# A helical minibinder at the surface of CutA

The target is the divalent-cation tolerance protein CutA from a Flavobacteriales bacterium: MIHITFQTRTEEAAEKLAGHLMEKHLLLFPTIDTDHEELTWAGGAIERNRQLLLQGMSKALLYRELESEAYALLGEDLVRMHAVPVVSMDPHAQQVLLEQTAKV

The starting design is an 84-residue minibinder: SKNLQAIYILDQIYAALYFIGNYEAADEHAKAMKNFIDAPEGKEKNNAIDELINVLRAIISDPRASPKTKKLAEELIALLRSMQ

The predicted pose of the binder on its target:
């Protein structure tokens, strides 16, 4: 199981991606965080850049399809994405994820 | 079910292979799992199980694979053999 994060340029892009991935059963438990700020070093100072985070859970086996679908839909509106392995999960959430995400 | 248990174990192996950048091995295992799930019952299912076991054995023999990943591969092989 993975927890996956998509960083988008706009809230509209995050919502569009969430709807697309849910319709395809590629992502469960989606959330959008609108209060995220990325810090960059520019001209000897911290620059704050607002970004939108779409986050959710899926099978690791679906990661390549998640990546392909996200870039196909959003192109440059997708800033970056990453996933982390979920080392443990409650049995009910685990079963829901296995049953309701797309077949491998 | 045993299919869901097998998918769960392979999902952890896939994440481990992908995390260390062994994308080719990760994809090989995912394809072998798909072929097993999709195969009709009988000889075709048993052949698909044998193919998946063969790719999992490569992990057990790989000195770069972690002890945890090797143990997951052994557990999945044992589960798959129980289905033949």
């Amino acid at each position: 199981m993975i927890h996956i994060t998509f960083q988008t340029r706009t809230e509209e892009a995050a919502e569009k991606l969430a709807g697309h991935l849910m319709e395809k059963h590629l992502l469960l438990f989606p959330t959008i965080d609108t209060d995220h700020e990325e810090l960059t070093w520019a001209g000897g100072a911290i620059e704050r850049n607002r970004q939108l985070l779409l986050q959710g859970m899926s099978k690791a086996l679906l990661y390549r399809e998640l990546e392909s679908e996200a870039y196909a839909l959003l192109g440059e509106d997708l800033v970056r994405m990453h996933a982390v392995p979920v080392v443990s999960m409650d049995p009910h959430a685990q079963q829901v994820l296995l049953e309701q995400t797309a077949k491998v | 079910s045993k299919n869901l248990q097998a998918i769960y174990i392979l999902d952890q192996i896939y994440a481990a292979l992908y995390f260390i950048g062994n994308y080719e091995a990760a994809d090989e295992h995912a394809k072998a799992m798909k072929n097993f799930i999709d195969a009709p019952e009988g000889k075709e299912k048993n052949n698909a199980i044998d193919e998946l076991i063969n790719v999992l054995r490569a992990i057990i023999s790989d000195p770069r694979a972690s002890p945890k990943t090797k143990k997951l591969a052994e557990e999945l092989i044992a589960l798959l053999r129980s289905m033949q």

The site on CutA includes A60, L61, Y63 and R64 in a helix, with K59 in the loop just before them. Around these lie M1 at the amino terminus, the strand residues I2, A83 and P85, the helical residues Q94, L98 and E99, and K103 and V104 at the end of the chain.

The starting binder meets this surface with two helices. On helix 1, I7 rests against target K59, L10 against target L61, and Y14 against target A60 and L61. Binder Y8 hydrogen-bonds to target Q94 and touches target L98, while binder D11 hydrogen-bonds to the target's backbone. On helix 2, D27 forms a salt bridge with target R64, and K34 lies against target V104.

Nothing here is measured in a laboratory: both the structures and the effects of substitutions are computed. Each round makes one substitution in the binder and compares the result with the baseline, the best design up to that point.

## The surface around target L61

In round 1, the predicted change in binding for A30F is essentially nil. Binder A30, on helix 2, only grazes target L61 and V104, whereas phenylalanine packs against both. Binder F19 also gains contact with target I2 and A83, and binder M33 with target L61. These nonpolar pairings look well matched, and the contacts do not explain why they bring no advantage. The starting design remains the baseline.

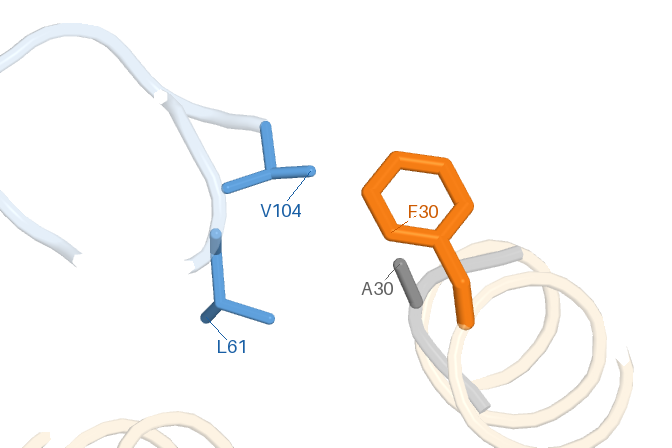
A30F beside target L61 and V104, with the old side chain in gray, the new one in orange and target residues in blue. Here and below, any dashes link polar atoms that lie close in one sampled model; some don't hold up in repeat predictions, and the text doesn't count them.

In round 2, D11E sharply reduces predicted target engagement relative to the baseline. The aspartate hydrogen-bonds to the backbone of target M1, A60 and L61 and fits against target K59, A60 and L61. With glutamate, the binder cannot be placed reliably. The charge is unchanged, so the extra methylene is the likely problem: backbone groups have little freedom to follow a displaced carboxylate. D11 stays.

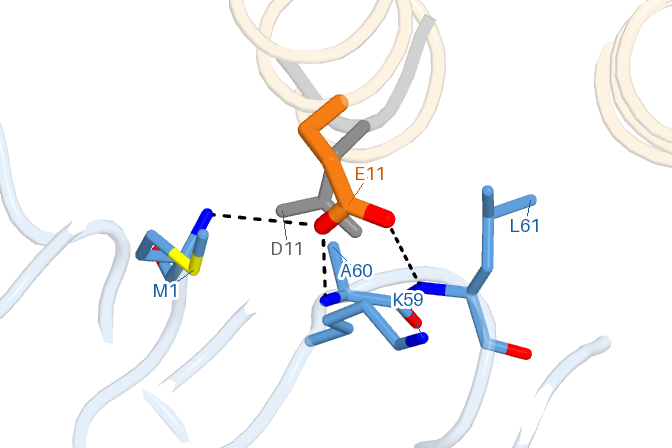
D11E with target M1, K59, A60 and L61.

L10K, in round 3, is predicted to disfavor complex formation strongly. Binder L10 makes a nonpolar contact with target L61, and the lysine variant yields no dependable arrangement of the two proteins. A long, charged side chain may be hard to accommodate beside this hydrophobic residue, where it would have to shed water. The substitution is dropped.

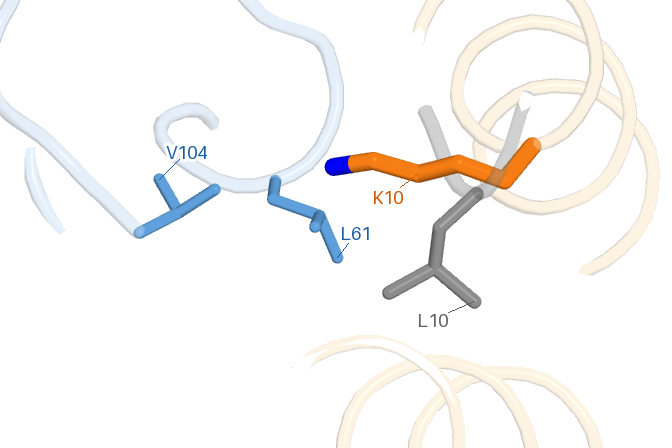
L10K near target L61 and V104.

Under Y18V, in round 4, interaction with the target is expected to be about the same. Binder Y18 brushes target Y63 and R64, and the shorter valine makes no lasting contact. So light a touch apparently contributes little in this design. With no gain from the change, the tyrosine is retained.

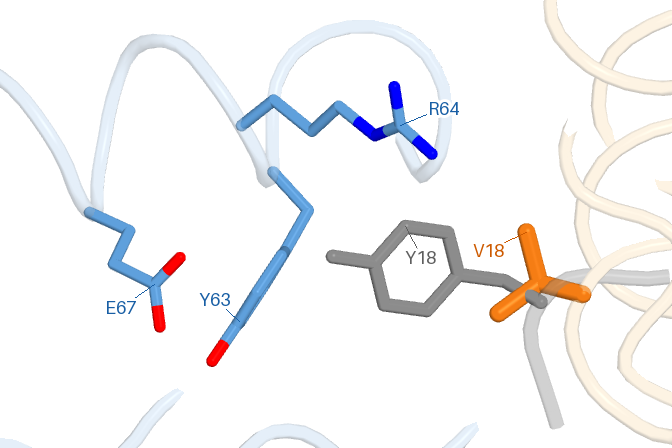
Y18V with target Y63, R64 and E67.

Round 5 sets A30M against the baseline, and the two are predicted to bind about equally. Like phenylalanine, methionine lies against target L61 and V104, which alanine scarcely reaches. Neither a flexible chain nor an aromatic ring turns that added contact into a benefit in the starting design, which remains the baseline.

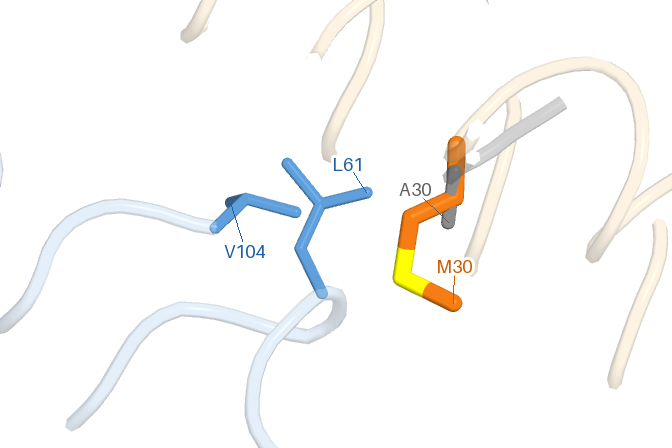
A30M beside target L61 and V104.

For N46E, in round 6, the computed change in binding is negligible. Binder position 46 lies on helix 3, and neither asparagine nor glutamate holds a contact with the target. The new negative charge presumably has no partner close enough to attract or repel, and it is not carried forward.

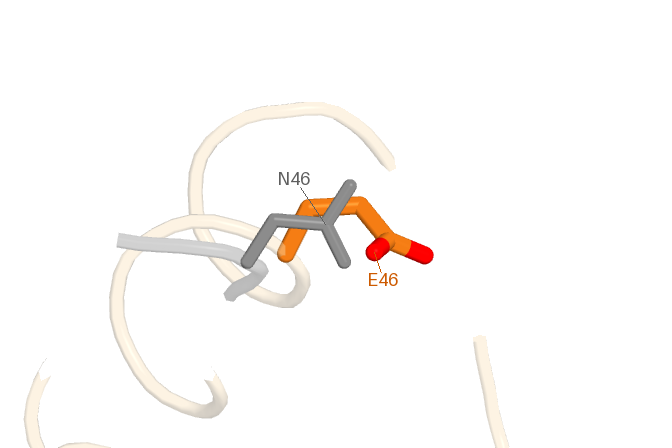
N46E on the binder, with no target residue close enough to be drawn.

In round 7, D11H lowers modelled engagement of the target relative to the baseline. The aspartate's hydrogen bonds to the backbone of target M1, A60 and L61 give way to a complex too uncertain to interpret. Histidine can form hydrogen bonds, but its bulkier, mostly neutral ring is probably a poor replacement for a compact carboxylate that accepts several at once. D11 is kept.

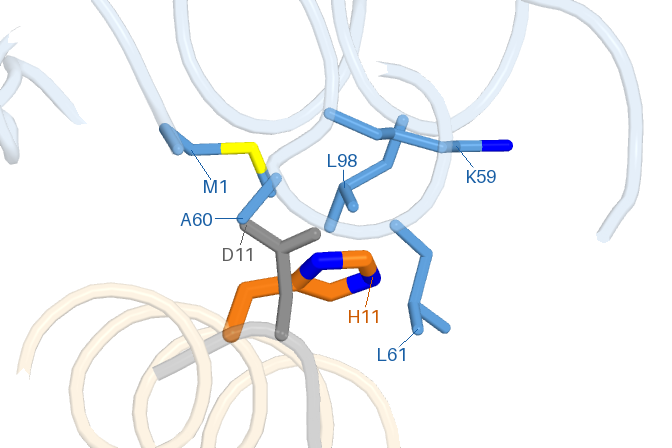
D11H among target M1, K59, A60, L61 and L98.

L10G, in round 8, is predicted to favor complex formation. Leucine sits against target L61, while glycine hardly touches it. Elsewhere, binder L4 gains contact with target E99, and binder I37 with target V104. Glycine usually costs a helix some stability, but removing the side chain may let the binder settle differently against the site. A shortage of room here would also fit the result with lysine. L10G enters the baseline.

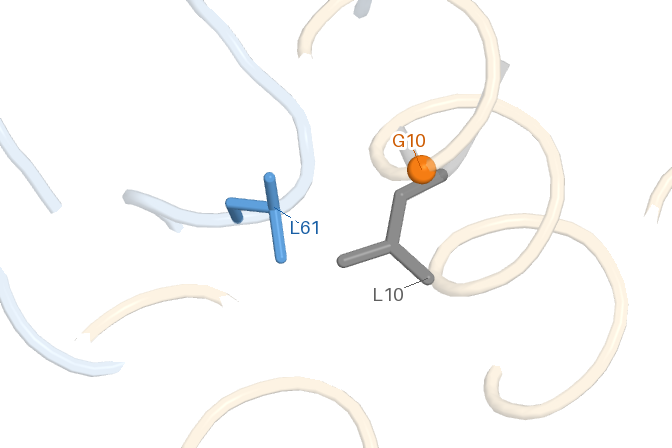
L10G beside target L61.

## The target's tail and neighboring strands

Under K34V, in round 9, interaction with the target is expected to be disfavored. In the baseline, binder K34 both lies against target V104 and hydrogen-bonds to its backbone. Valine preserves the nonpolar contact, but its side chain cannot donate a hydrogen bond. That missing bond is the likely cost, and K34 stays.

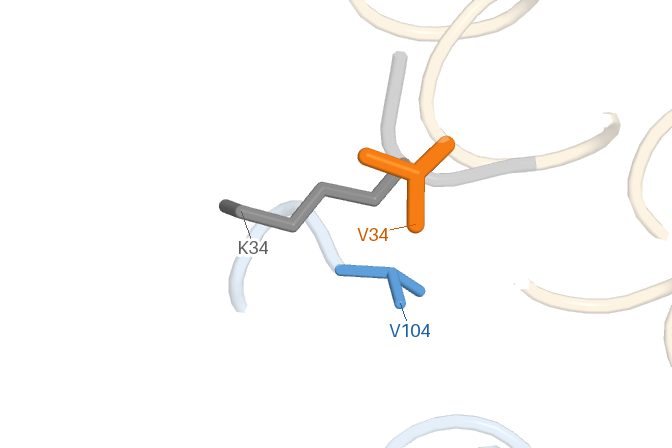
K34V beside target V104.

Round 10 compares F19M with the baseline, and the variant is predicted to bind more weakly. Both side chains, on binder helix 1, rest on target P85, so the contacts alone do not explain the difference. An aromatic face often stacks well against a proline ring, and flexible methionine may reproduce that fit poorly. F19 is retained.

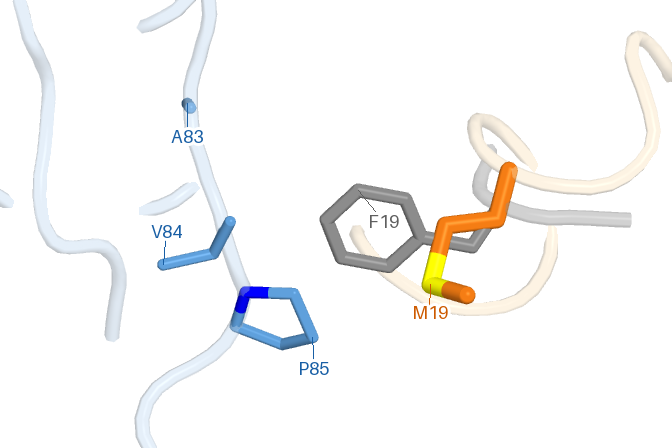
F19M with target A83, V84 and P85.

For K31R, in round 11, there is no appreciable change in predicted binding. Although binder position 31 is on helix 2, neither lysine nor arginine makes a persistent contact with the target. The exchange preserves the positive charge and appears to leave the interface alone. The baseline is unchanged.

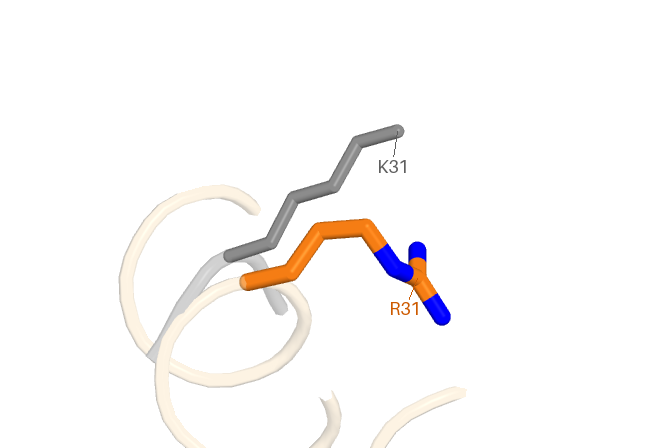
K31R on the binder, with no target residue near enough to show.

In round 12, I37D leaves computed target engagement comparable to the baseline. Isoleucine, on binder helix 2, leans on target V104. Aspartate instead touches target K103 and makes hydrogen bonds involving backbone atoms with both K103 and V104. Binder I7 gains contact with target K59, while binder Y18 loses contact with target Y63. The gains and losses may roughly cancel, which suggests that the target's tail accepts either polar or nonpolar company here. I37 stays.

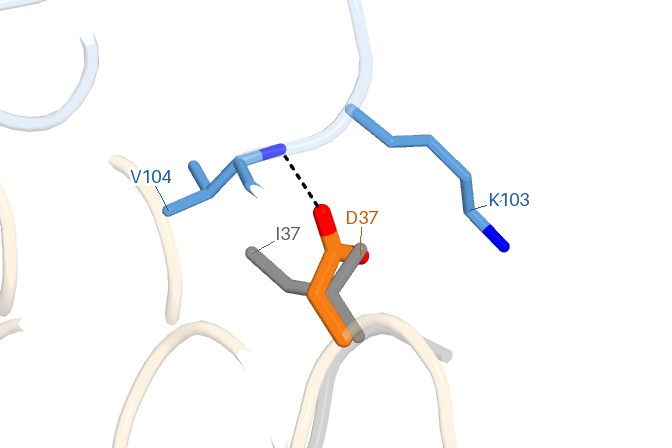
I37D with target K103 and V104.

## Target L61, V104 and the nearby backbone

Round 13 returns to A30F, which is now predicted to favor complex formation strongly. As in round 1, the ring packs against target L61 and V104, where alanine makes only glancing contact. A30F joins L10G in the baseline.

The only difference in sequence between the two tests is glycine in place of leucine at binder position 10. Positions 10 and 30 approach target L61 from different helices, so a plausible reading is that two large side chains compete for space, and removing one lets the other sit well. A substitution that is neutral in one background can be valuable once a neighbor changes.

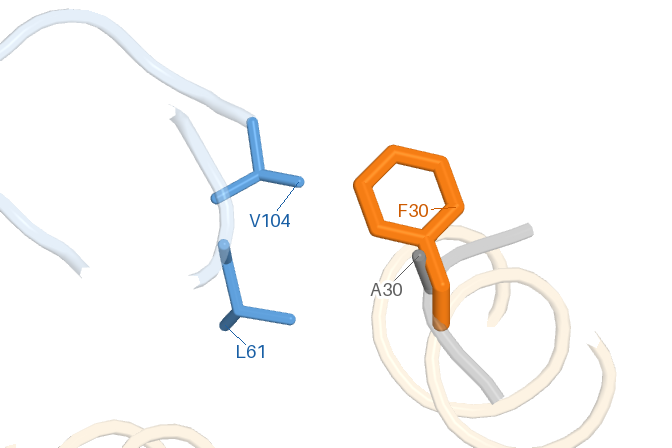
A30F with target L61 and V104.

Under D11S, in round 14, interaction with the target is expected to be heavily disfavored. The baseline aspartate still bonds to the backbone of target M1, A60 and L61, whereas the serine variant finds no well-defined position on the target. A short, neutral hydroxyl probably cannot span the same groups, and the presence of binder F30 does not compensate. The substitution is set aside.

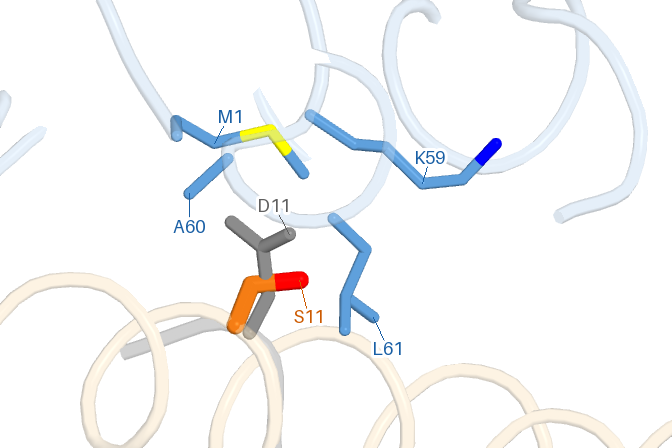
D11S laid onto the earlier design's pose, with target M1, K59, A60 and L61.

Round 15 sets D11Y against the baseline, and the variant is predicted to bind far more weakly. No trustworthy placement emerges, so the tyrosine's contacts cannot be described. Its large, uncharged ring seems ill suited to the niche that aspartate occupies between target M1 and target K59 to L61. D11 again stays.

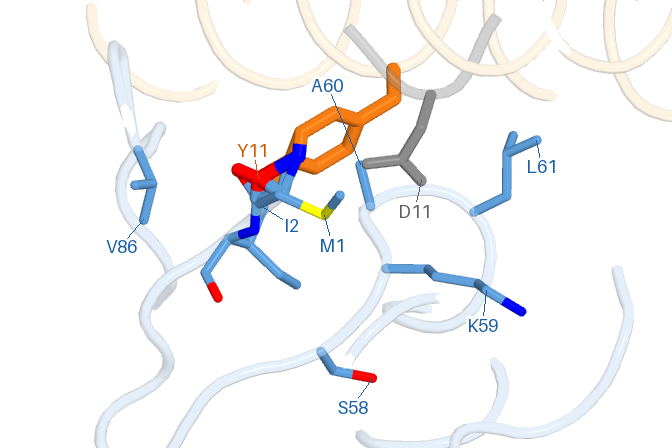
D11Y among target M1, I2, S58, K59, A60, L61 and V86.

For F30V, in round 16, the predicted change in binding is a large decrease. Phenylalanine reaches both target L61 and V104, but valine reaches only L61. Contacts also disappear between binder L4 and target L98, binder Y8 and target M1, and binder I37 and target K103. Hydrophobic character alone seems insufficient: with glycine at binder position 10, a side chain that bridges the two target residues may help seat the wider interface. F30 is kept.

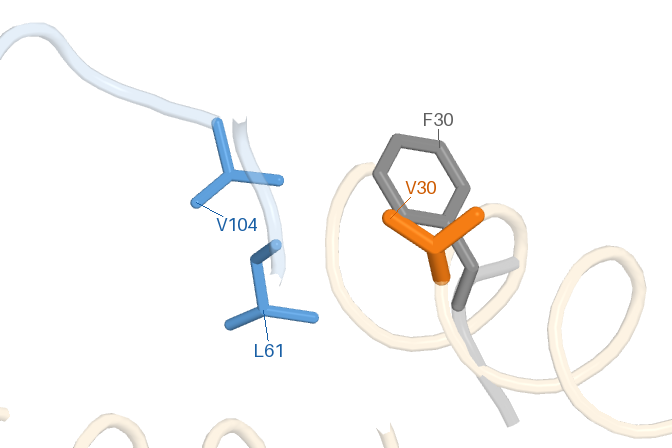
F30V beside target L61 and V104.

## Along the binder's first helix

In round 17, I20G improves predicted target engagement relative to the baseline. Neither isoleucine nor glycine at this position keeps a contact with the target, so the contacts offer no explanation. Glycine can adopt backbone angles that help a helix end and turn, and it may influence how neighboring binder F19 is presented, but this is conjecture. I20G is carried forward with L10G and A30F.

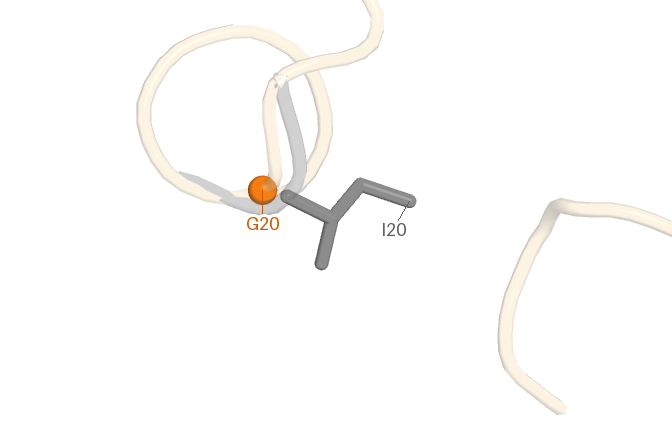
I20G on the binder, with no target residue within drawing distance.

A16G, in round 18, is predicted to leave complex formation essentially unaffected. Neither residue engages the target consistently, and a contact gained between binder I7 and target K59 brings no clear advantage. The benefits at binder positions 10 and 20 therefore do not seem to reflect a general preference for glycine in this helix. A16 stays.

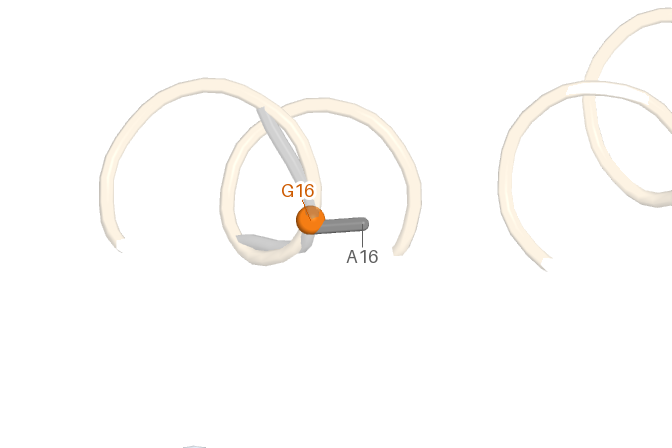
A16G on the binder, with no target residue close enough to appear.

Under D11E, in round 19, interaction with the target is expected to be strongly disfavored, as in round 2. This time the complex is defined well enough to inspect. Glutamate lies against target M1, K59, A60 and L61 and keeps the hydrogen bonds to the backbone of M1 and A60, but it loses the one that aspartate makes to L61. Binder Y8 also parts from target M1, and binder F19 from target P85. The longer side chain appears to satisfy only part of the site while nudging helix 1 out of place. D11 is retained.

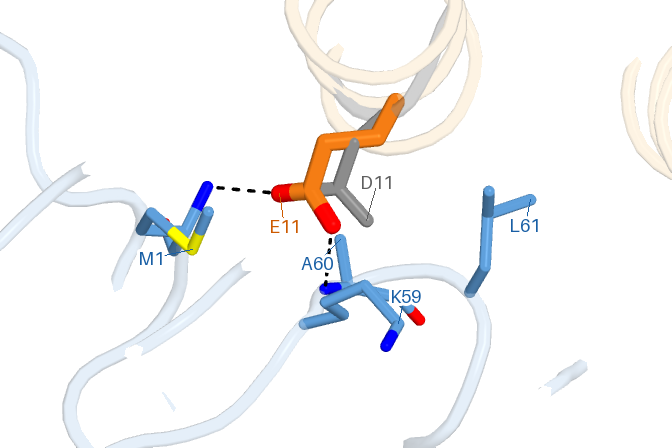
D11E beside target M1, K59, A60 and L61.

## The interface as a whole

The best design carries L10G, I20G and A30F, and its predicted binding is far better than that of the start: SKNLQAIYIGDQIYAALYFGGNYEAADEHFKAMKNFIDAPEGKEKNNAIDELINVLRAIISDPRASPKTKKLAEELIALLRSMQ

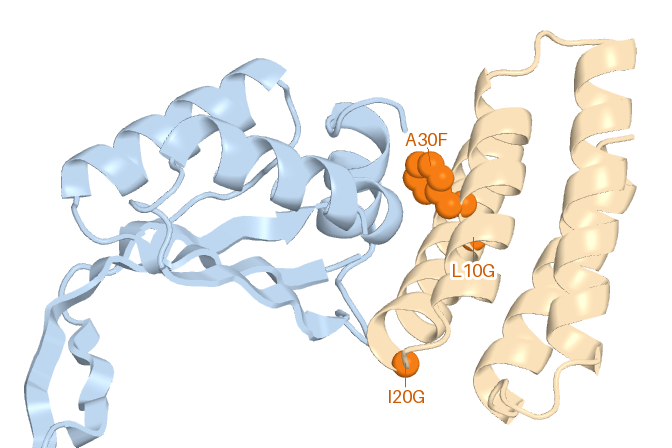
The whole final complex, with the target in pale blue, the binder in pale orange and the side chains that differ from the start as orange spheres.

This interface is modelled with confidence. At its center, the predictions favor aspartate at binder position 11, whose short carboxylate meets the backbone of target M1, A60 and L61. They also favor phenylalanine at binder position 30, bridging target L61 and V104, when it is paired with glycine at position 10. On the flanks, they prefer aromatic binder F19 to methionine against target P85, and hydrogen-bonding binder K34 to valine at target V104. Glycine is favored at binder position 20 for reasons the contacts do not reveal.

Other contacts complete the model, though no substitution tests them. Binder Y8 meets target M1, Q94 and L98, binder Y14 and M33 help surround target L61, and binder A15 touches target P85. Binder D27 and D38 form salt bridges with target R64 and K103, respectively. Binder positions 16, 18, 31, 37 and 46 each tolerate the one alternative tried.

The predictions argue against changing the length or charge of binder D11, placing lysine at position 10, or shortening position 30 so that it no longer spans target L61 and V104. What they favor for CutA is a precisely placed carboxylate, uncrowded nonpolar packing around target L61, an aromatic ring on target P85, and a hydrogen bond to the end of the target's chain.